# Mutating a minibinder against an Anaerolineae response regulator

The starting design was a 65-residue helical minibinder set against a response regulator transcription factor from an Anaerolineae bacterium, possibly just one domain of that protein. All structures here were modeled, so every effect on binding is a prediction rather than a measurement.

Target sequence: MTNSPVIRVMIVDDHPQVRRGLGVFLELWDDFLFVGEADNGEKAVALVEELQPHVILMDLVMPVMDGVTATRIIRHNYPNVQIVVLTSTIDIEVIQEALDAGAKTYMLKNVTIDTMAKTIRSAASD

Starting binder: MSEERRKRIEESLGDGEKKLVKKLAKLADIDDIDEVIEFLAENSDDGKITIGNLIEFIALYEDEN

A model of the two together, with the target as the first chain:
Amino acid sequence: MTNSPVIRVMIVDDHPQVRRGLGVFLELWDDFLFVGEADNGEKAVALVEELQPHVILMDLVMPVMDGVTATRIIRHNYPNVQIVVLTSTIDIEVIQEALDAGAKTYMLKNVTIDTMAKTIRSAASD
Amino acid sequence: MSEERRKRIEESLGDGEKKLVKKLAKLADIDDIDEVIEFLAENSDDGKITIGNLIEFIALYEDEN
């Protein structure tokens, strides 16, 4: 166990390759801990209490429960959990809905690994 | 495919990217780390690896058992 604060990160995305790649990404940094994952918003909501994430990387388009709905529920029930939207394309209306629901910010999946790390750290600080 | 090209690419990688290259090689069971470096050189700008590059590598290499 290090003396540095560890940021607990949860991944929510319905594509297994995305979840796997983000898991590998999180392992690059000593200040991140990958605490769990979900393949839709409903499972994400159910796991938050157990996993105690500081930051959730949240996809928007998912089966069962989408990311906007999940964001709204999580932010209402767990106001200390920050949500960063991670999306493949810009859909400004859906992104705005997620921000209105309480997401901290958004990123496209084409950002660099360094930019993603910086964004997660920033979200965890606020 | 020259040693000179490989060295230039490897020298442009940051510390996080160097760690990533090693992890990807191990995860994909690739003995020749140059294969990973060449993938990144073809798919990144000046060795700046994106989340999309990482996801694409996983899709192409890890699932091939």
């Amino acid at each position: 166990m290090t003396n540095s604060p560890v940021i607990r990160v949860m991944i929510v995305d319905d594509h297994p390759q995305v979840r796997r790649g983000l898991g590998v990404f999180l392992e690059l940094w000593d200040d991140f801990l990958f605490v769990g994952e979900a393949d839709n918003g409903e499972k994400a909501v159910a796991l938050v209490e157990e996993l105690q994430p500081h930051v959730i990387l949240m996809d928007l388009v998912m089966p069962v429960m989408d990311g906007v709905t999940a964001t709204r529920i999580i932010r209402h029930n767990y106001p200390n959990v920050q949500i960063v939207v991670l999306t493949s394309t810009i859909d400004i209306e859906v992104i705005q809905e997620a921000l209105d629901a309480g997401a901290k910010t958004y990123m496209l999946k084409n950002v660099t690994i360094d930019t993603m790390a910086k964004t997660i750290r920033s979200a965890a600080s606020d | 495919m020259s040693e000179e090209r490989r060295k230039r690419i490897e020298e442009s990688l940051g510390d996080g990217e160097k760690k990533l290259v090693k992890k990807l090689a191990k995860l994909a069971d690739i003995d020749d780390i140059d294969e990973v470096i060449e993938f990144l050189a073809e798919n990144s700008d000046d060795g700046k690896i994106t989340i999309g590059n990482l996801i694409e590598f996983i899709a192409l290499y890890e699932d091939e058992n």

The binder sat on the target through helix 2, helix 4 and the loop preceding helix 4. From helix 2, Glu17 and Leu20 leaned on the target's Ile113, while Lys23 formed a salt bridge with the target's Glu27. Binder residues Ile49, Ile51 and Gly52 made backbone hydrogen bonds to the target's Ile113, Val111 and Lys109, respectively. The Ile51 side chain nestled among the target's Leu22, Phe25, Ile113 and Met116. The rest of helix 4 followed the target helix running from Gln17 to Phe25, and binder Glu62 paired with Arg20 on that helix.

## Round 1: K19Y

K19Y was predicted to diminish binding, and the starting design remained the baseline. Binder Lys19 had only grazed the target's Leu28, whereas tyrosine rested against it. A ring beside a leucine looks reasonable, so the contacts did not explain the loss.

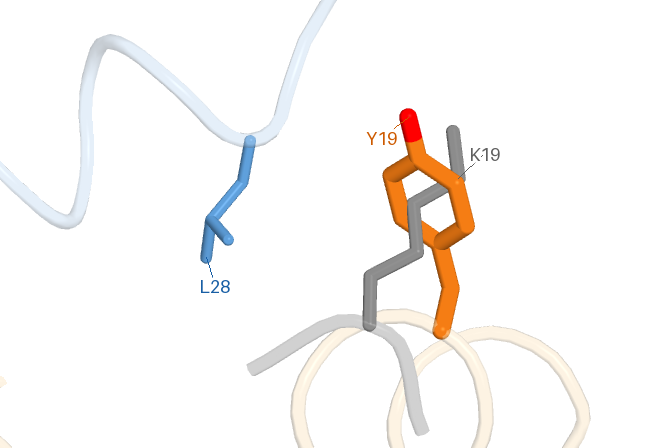
K19Y beside the target's Leu28, with the old side chain in gray, the new one in orange and target residues in blue. These views use one predicted model apiece and draw its polar contacts as dashes; the text counts only contacts that most of the models share.

## Round 2: L27K/I55Q

With L27K/I55Q, computed binding went down, and the pair was dropped. Binder Lys27 gave up the leucine's faint contact with the target's Val24. Gln55 still reached the target's Gln17 but no longer Val18, a natural partner for isoleucine. Nearby, binder Ile51 and Gly52 lost their backbone hydrogen bonds to the target's Val111 and Lys109. That loosening may have been the main cost, though it could not be assigned to either mutation.

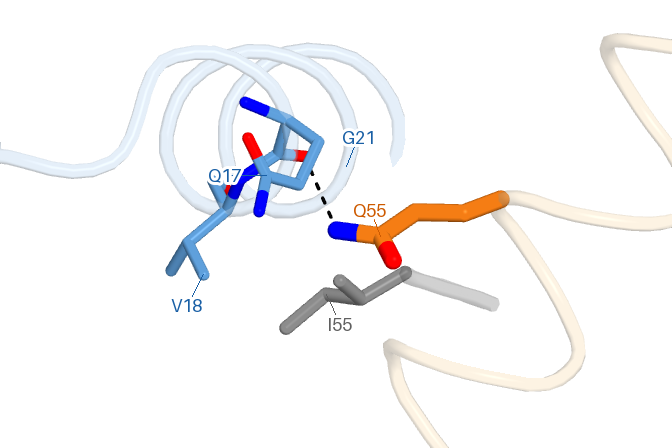
I55Q with the target's Gln17, Val18 and Gly21.

## Round 3: G16A

G16A came out ahead in the prediction and became the baseline. Binder Gly16 had merely skimmed the target's Leu28, Trp29 and Ile113. Alanine placed a methyl group against Trp29, and binder Lys19 settled onto the target's Leu28. The gain plausibly came from this small hydrophobic contact, along with alanine's greater preference for a helix.

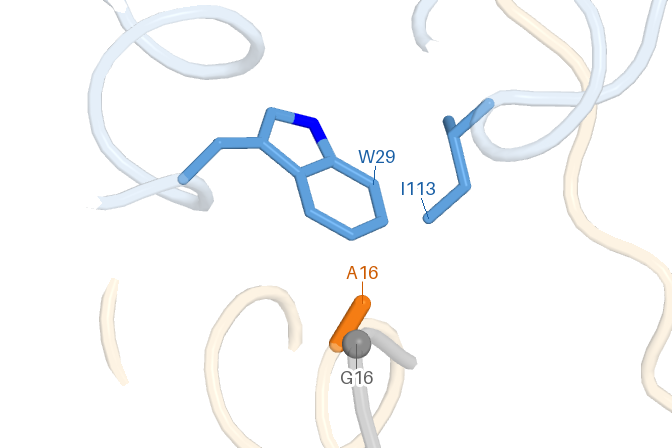
G16A with the target's Trp29 and Ile113.

## Round 4: G14S

G14S was predicted to boost binding and was carried forward. Binder Gly14, in the loop before helix 2, had had no lasting partner, but serine hydrogen-bonded to the target's Asp114. A short hydroxyl side chain suits a carboxylate, and this bond probably outweighed the contact lost between binder Lys23 and the target's Val24.

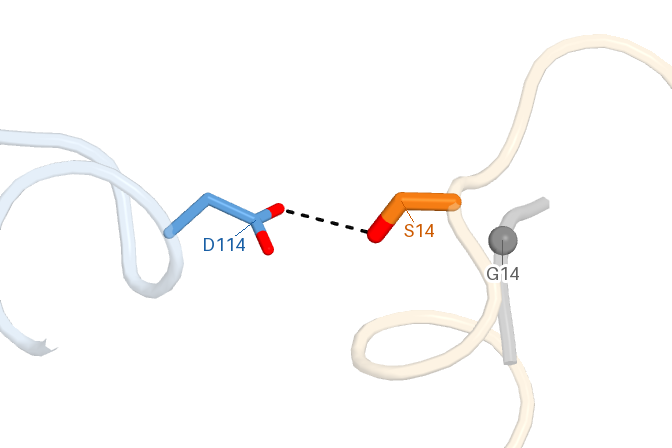
G14S with the target's Asp114.

## Round 5: S14A/I49K/I58M/E62N

S14A/I49K/I58M/E62N sent computed binding sharply down and was discarded. Binder Ala14 could not hydrogen-bond to the target's Asp114, and Asn62 reduced the salt bridge with the target's Arg20 to a neutral hydrogen bond. Binder Lys49 kept its backbone bond, and Met58 met the same partners as isoleucine had. Binder Glu17 and Leu20 also slipped off the target's Ile113. The weakened polar links at both ends of the interface were likely contributors.

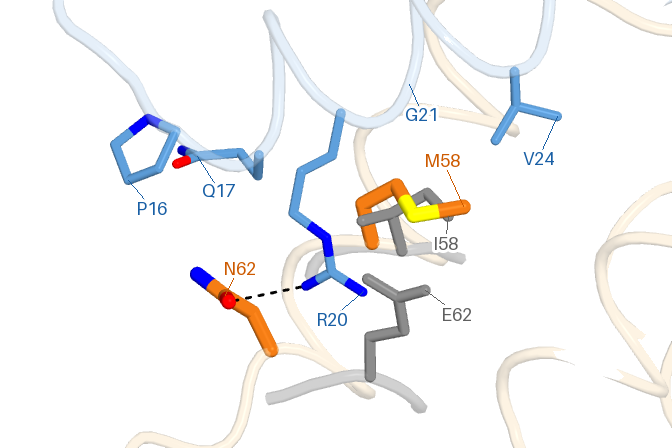
I58M and E62N with the target's Pro16, Gln17, Arg20, Gly21 and Val24.

## Round 6: L13Y/I51V

L13Y/I51V was expected to help, and both mutations joined the baseline. Neither leucine nor tyrosine at binder position 13 engaged the target consistently. Binder Val51 retained the backbone bond to the target's Val111 and the contacts with Ile113 and Met116, but fell short of Leu22 and Phe25. The contacts gave no clear reason for the gain, and neither mutation could be credited alone.

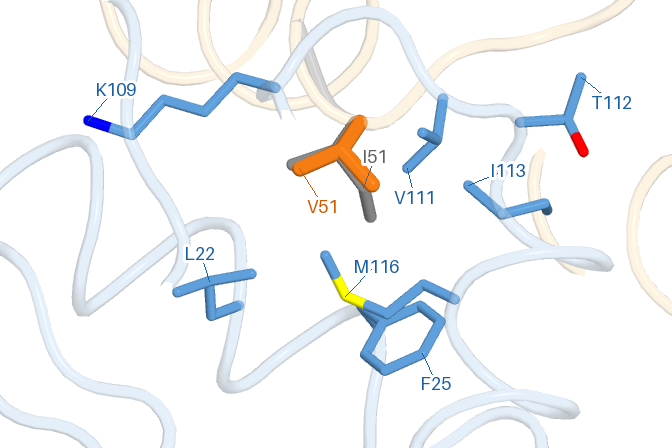
I51V with the target's Leu22, Phe25, Lys109, Val111, Thr112, Ile113 and Met116.

## Round 7: T50S

T50S left computed binding essentially unchanged, so the baseline kept its threonine. Binder Thr50 had touched the target's Asn110 and Val111, while serine reached only Asn110. The threonine methyl apparently added little.

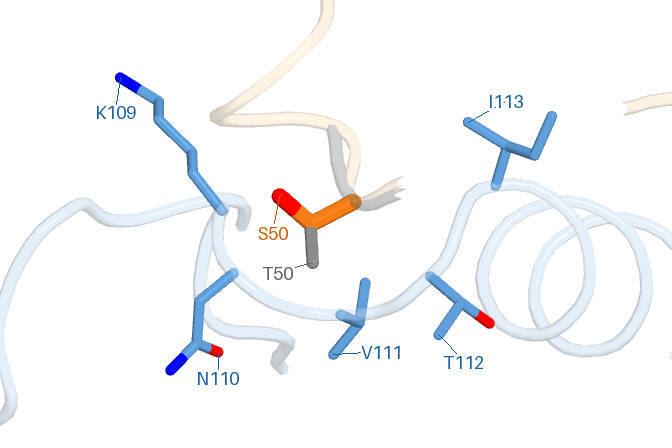
T50S beside the target's Lys109, Asn110, Val111, Thr112 and Ile113.

## Round 8: A16W/V51D/I58Y/E62W

A16W/V51D/I58Y/E62W came out far behind in the prediction and was rejected. The binder could no longer be placed reliably, leaving no new contacts to interpret. Aspartate at binder position 51 would have put a charge against the target's Ile113 and Met116. Tryptophan might have crowded the space binder Ala16 occupied beside the target's Trp29, and binder Trp62 could not have kept the salt bridge to the target's Arg20. Any of these, or the bulkier Tyr58, could have contributed.

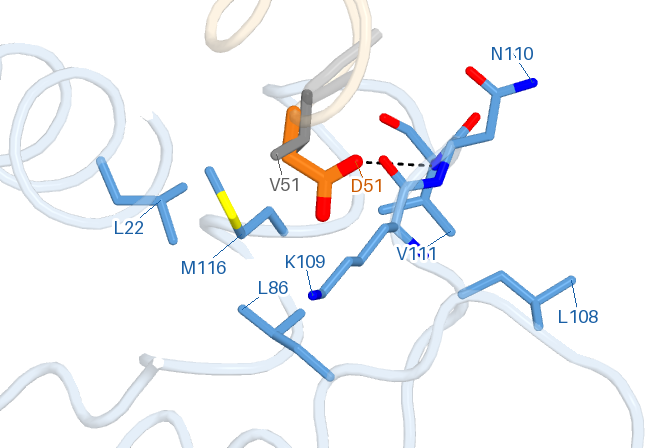
V51D with the target's Leu22, Leu86, Leu108, Lys109, Asn110, Val111 and Met116.

## Round 9: A16T/E17Y

A16T/E17Y was expected to hurt and was not kept. Binder Thr16 reached the target's Leu28 as well as Trp29. Tyr17 removed a negative charge near the target's Asp114, but also abandoned the glutamate's contact with Ile113. Binder Ser14 lost its hydrogen bond, and binder Leu20 left the target's Ile113. Helix 2 seemed to have shifted, at a cost that a new salt bridge from binder Lys19 to the target's Asp30 did not repay.

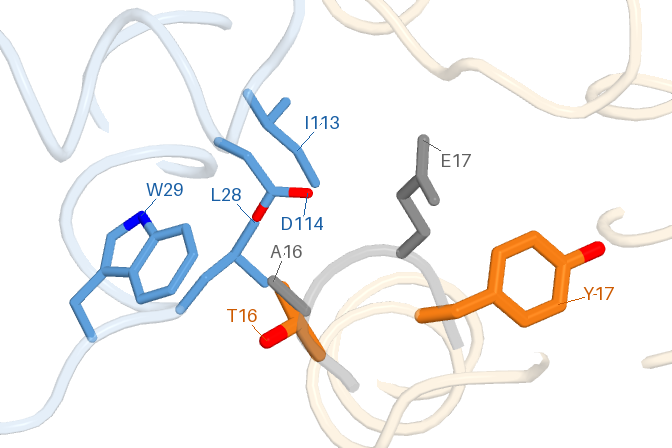
A16T and E17Y with the target's Leu28, Trp29, Ile113 and Asp114.

## Round 10: E10V/K23L/K48H/L60K

For E10V/K23L/K48H/L60K, computed binding went up, and the set entered the baseline. Binder Leu23 kept a contact with the target's Val24, a good hydrophobic match, but gave up the lysine's salt bridge to Glu27. Binder His48 only brushed the target's Thr112, where lysine had lain more firmly. Binder positions 10 and 60 stayed clear of the target. The contacts did not account for the gain, but the salt bridge was evidently dispensable in this combination.

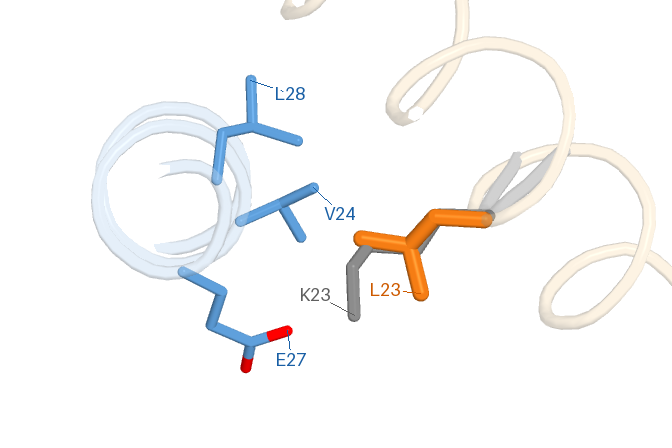
K23L with the target's Val24, Glu27 and Leu28.

## Round 11: L23R/L27M/I55S/I58N

L23R/L27M/I55S/I58N was predicted to diminish binding greatly, and the baseline stood. Binder Arg23 restored the salt bridge to the target's Glu27, Met27 met the target's Val24, and Asn58 hydrogen-bonded to the backbone of the target's Gln17. Binder Ser55 kept the isoleucine's partners, with much less nonpolar surface to offer. Meanwhile, binder Val51 switched its backbone bond from the target's Val111 to Lys109, and binder Leu20 lost the target's Ile113. Making helix 4 more polar may have unsettled the fit.

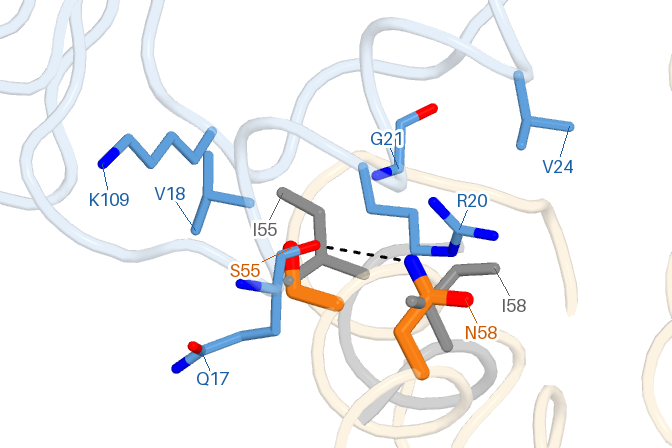
I58N and I55S with the target's Gln17, Val18, Arg20, Gly21, Val24 and Lys109.

## Round 12: A16V/L23H

A16V/L23H came out behind in the prediction and was set aside. Binder His23 made only glancing contact with the target's Val24. Binder Val16, like threonine earlier, spread onto the target's Leu28, and again binder Leu20 parted from the target's Ile113. This suggested that a β-branched residue here nudges helix 2 out of place, though neither was tested alone.

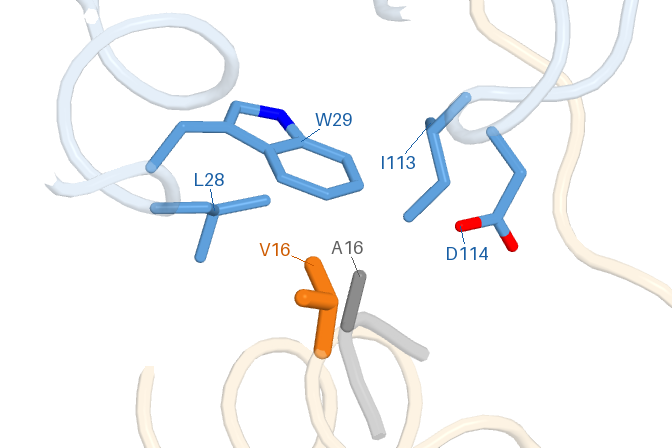
A16V with the target's Leu28, Trp29, Ile113 and Asp114.

## Round 13: K19L/L23F/I49Y/I58L

Computed binding fell steeply with K19L/L23F/I49Y/I58L, and none of it was retained. In the baseline, binder Lys19 both lay against the target's Leu28 and hydrogen-bonded to its backbone. Leucine could not make that bond and hardly reached the residue. Binder Tyr49 touched the target's Ile113 but lost the backbone bond to it. Binder Phe23 and Leu58 both contacted the target's Val24, which apparently did not compensate for the missing hydrogen bonds.

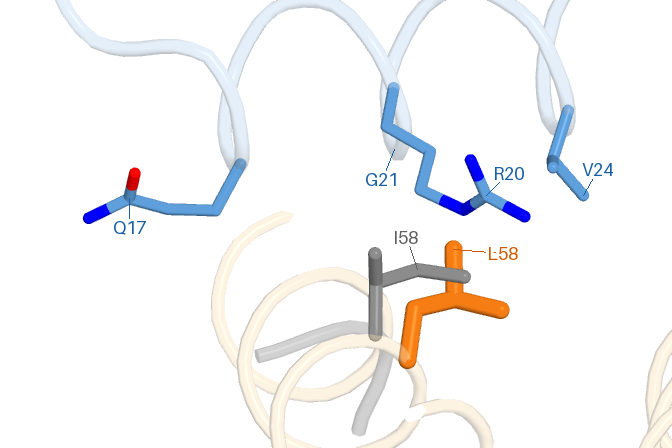
I58L with the target's Gln17, Arg20, Gly21 and Val24.

## Round 14: S14Q/L24I/L54I/E62L

S14Q/L24I/L54I/E62L was expected to hurt badly and was dropped. Binder Gln14 failed to reproduce serine's hydrogen bond to the target's Asp114, and Leu62 lay against the target's Arg20 with no charge to pair with it. Binder Ile24 stayed marginal, while Ile54 added the target's Val24 to its contacts with Gly21 and Phe25. As in round 5, a large loss accompanied changes to both polar anchors and the departure of binder Leu20 from the target's Ile113.

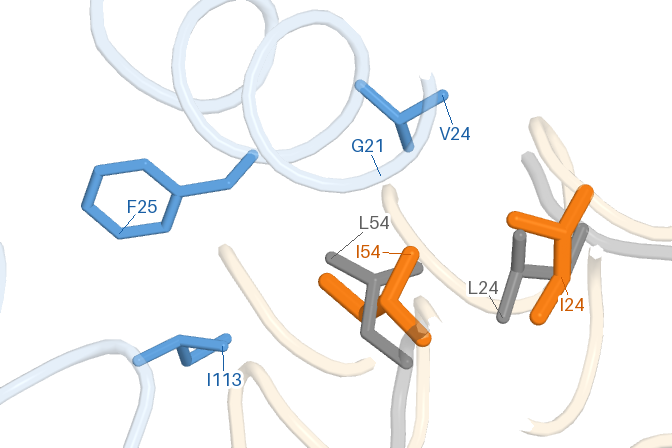
L54I and L24I with the target's Gly21, Val24, Phe25 and Ile113.

## Round 15: V10E/A16G/L23K/V51I

V10E/A16G/L23K/V51I came out about level in the prediction, leaving the baseline in place. All four mutations restored starting residues. Binder Gly16 loosened the contact with the target's Trp29, Lys23 regained the salt bridge to the target's Glu27, and Ile51 again reached the target's Leu22 and Phe25. Binder Glu10 remained out of contact. The effects may have canceled, or mattered little in this background. Either way, the four baseline residues were not essential as a set.

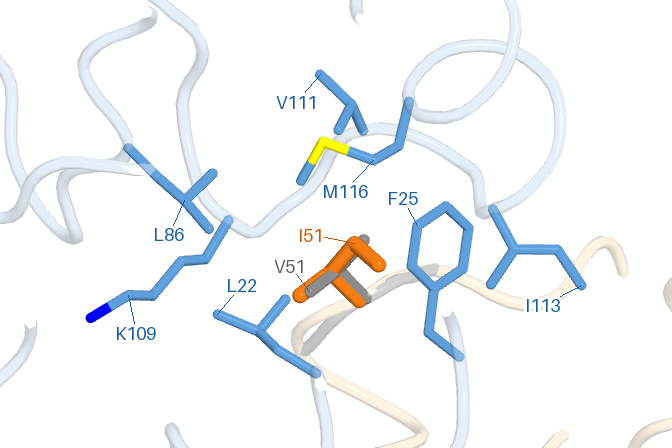
V51I with the target's Leu22, Phe25, Leu86, Lys109, Val111, Ile113 and Met116.

## Round 16: A16M/L24F/L27V/L54G

A16M/L24F/L27V/L54G drove computed binding far down and was not adopted. Binder Leu54 had covered the target's Gly21 and Phe25, a patch that glycine left nearly bare. Binder Met16 extended to the target's Leu28, Phe24 just brushed the target's Phe25, and Val27 had no stable partner. Binder Val51 also lost the target's Ile113. L54G was a likely cause, since it removed hydrophobic bulk and put a flexible residue in helix 4, but it was not isolated.

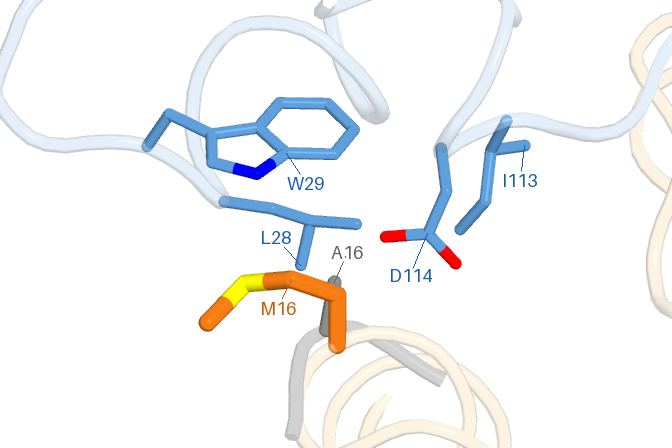
A16M with the target's Leu28, Trp29, Ile113 and Asp114.

## What the target wants from a binder

The best design came from round 10 and was predicted to bind far better than the start, with a confidently modeled interface. It carried E10V/L13Y/G14S/G16A/K23L/K48H/I51V/L60K.

Final binder: MSEERRKRIVESYSDAEKKLVKLLAKLADIDDIDEVIEFLAENSDDGHITVGNLIEFIAKYEDEN

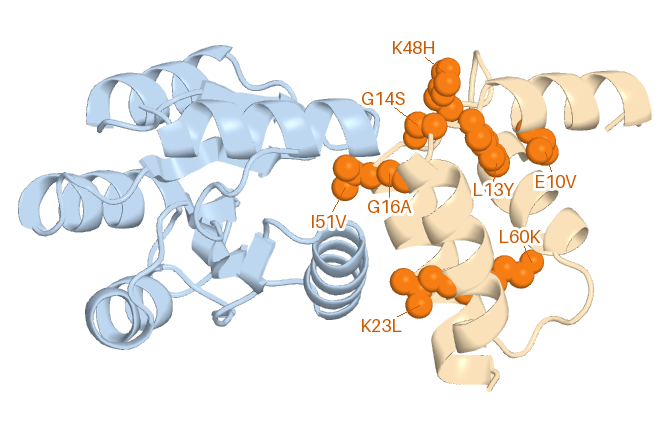
The final complex, with the target in pale blue, the binder in pale orange and side chains that differ from the start as orange spheres.

The predictions favored a hydrophobic center secured by backbone hydrogen bonds from binder positions 49, 51 and 52 to the target's 109–113 segment. On the binder, that center meant valine or isoleucine at 51, Leu54 over the target's Gly21 and Phe25, Ile55 against the target's Val18, and Leu20 against the target's Ile113.

Around it, they favored binder Ser14 for the target's Asp114 and a small Ala16 for the target's Trp29, the only gains traced to single mutations. Binder Lys19 at the target's Leu28 and binder Glu62 at the target's Arg20 also looked worth keeping. Binder position 50 accepted serine or threonine, and leading designs had either leucine or lysine at 23.

The changes to avoid, inferred mostly from combined mutations, were anything larger than alanine at binder position 16, a charge at 51, glycine at 54, polar residues at 55, and loss of the anchors at 14 and 62. New contacts at the rim did not rescue predicted binding when the backbone pairing or the hold on the target's Ile113 gave way.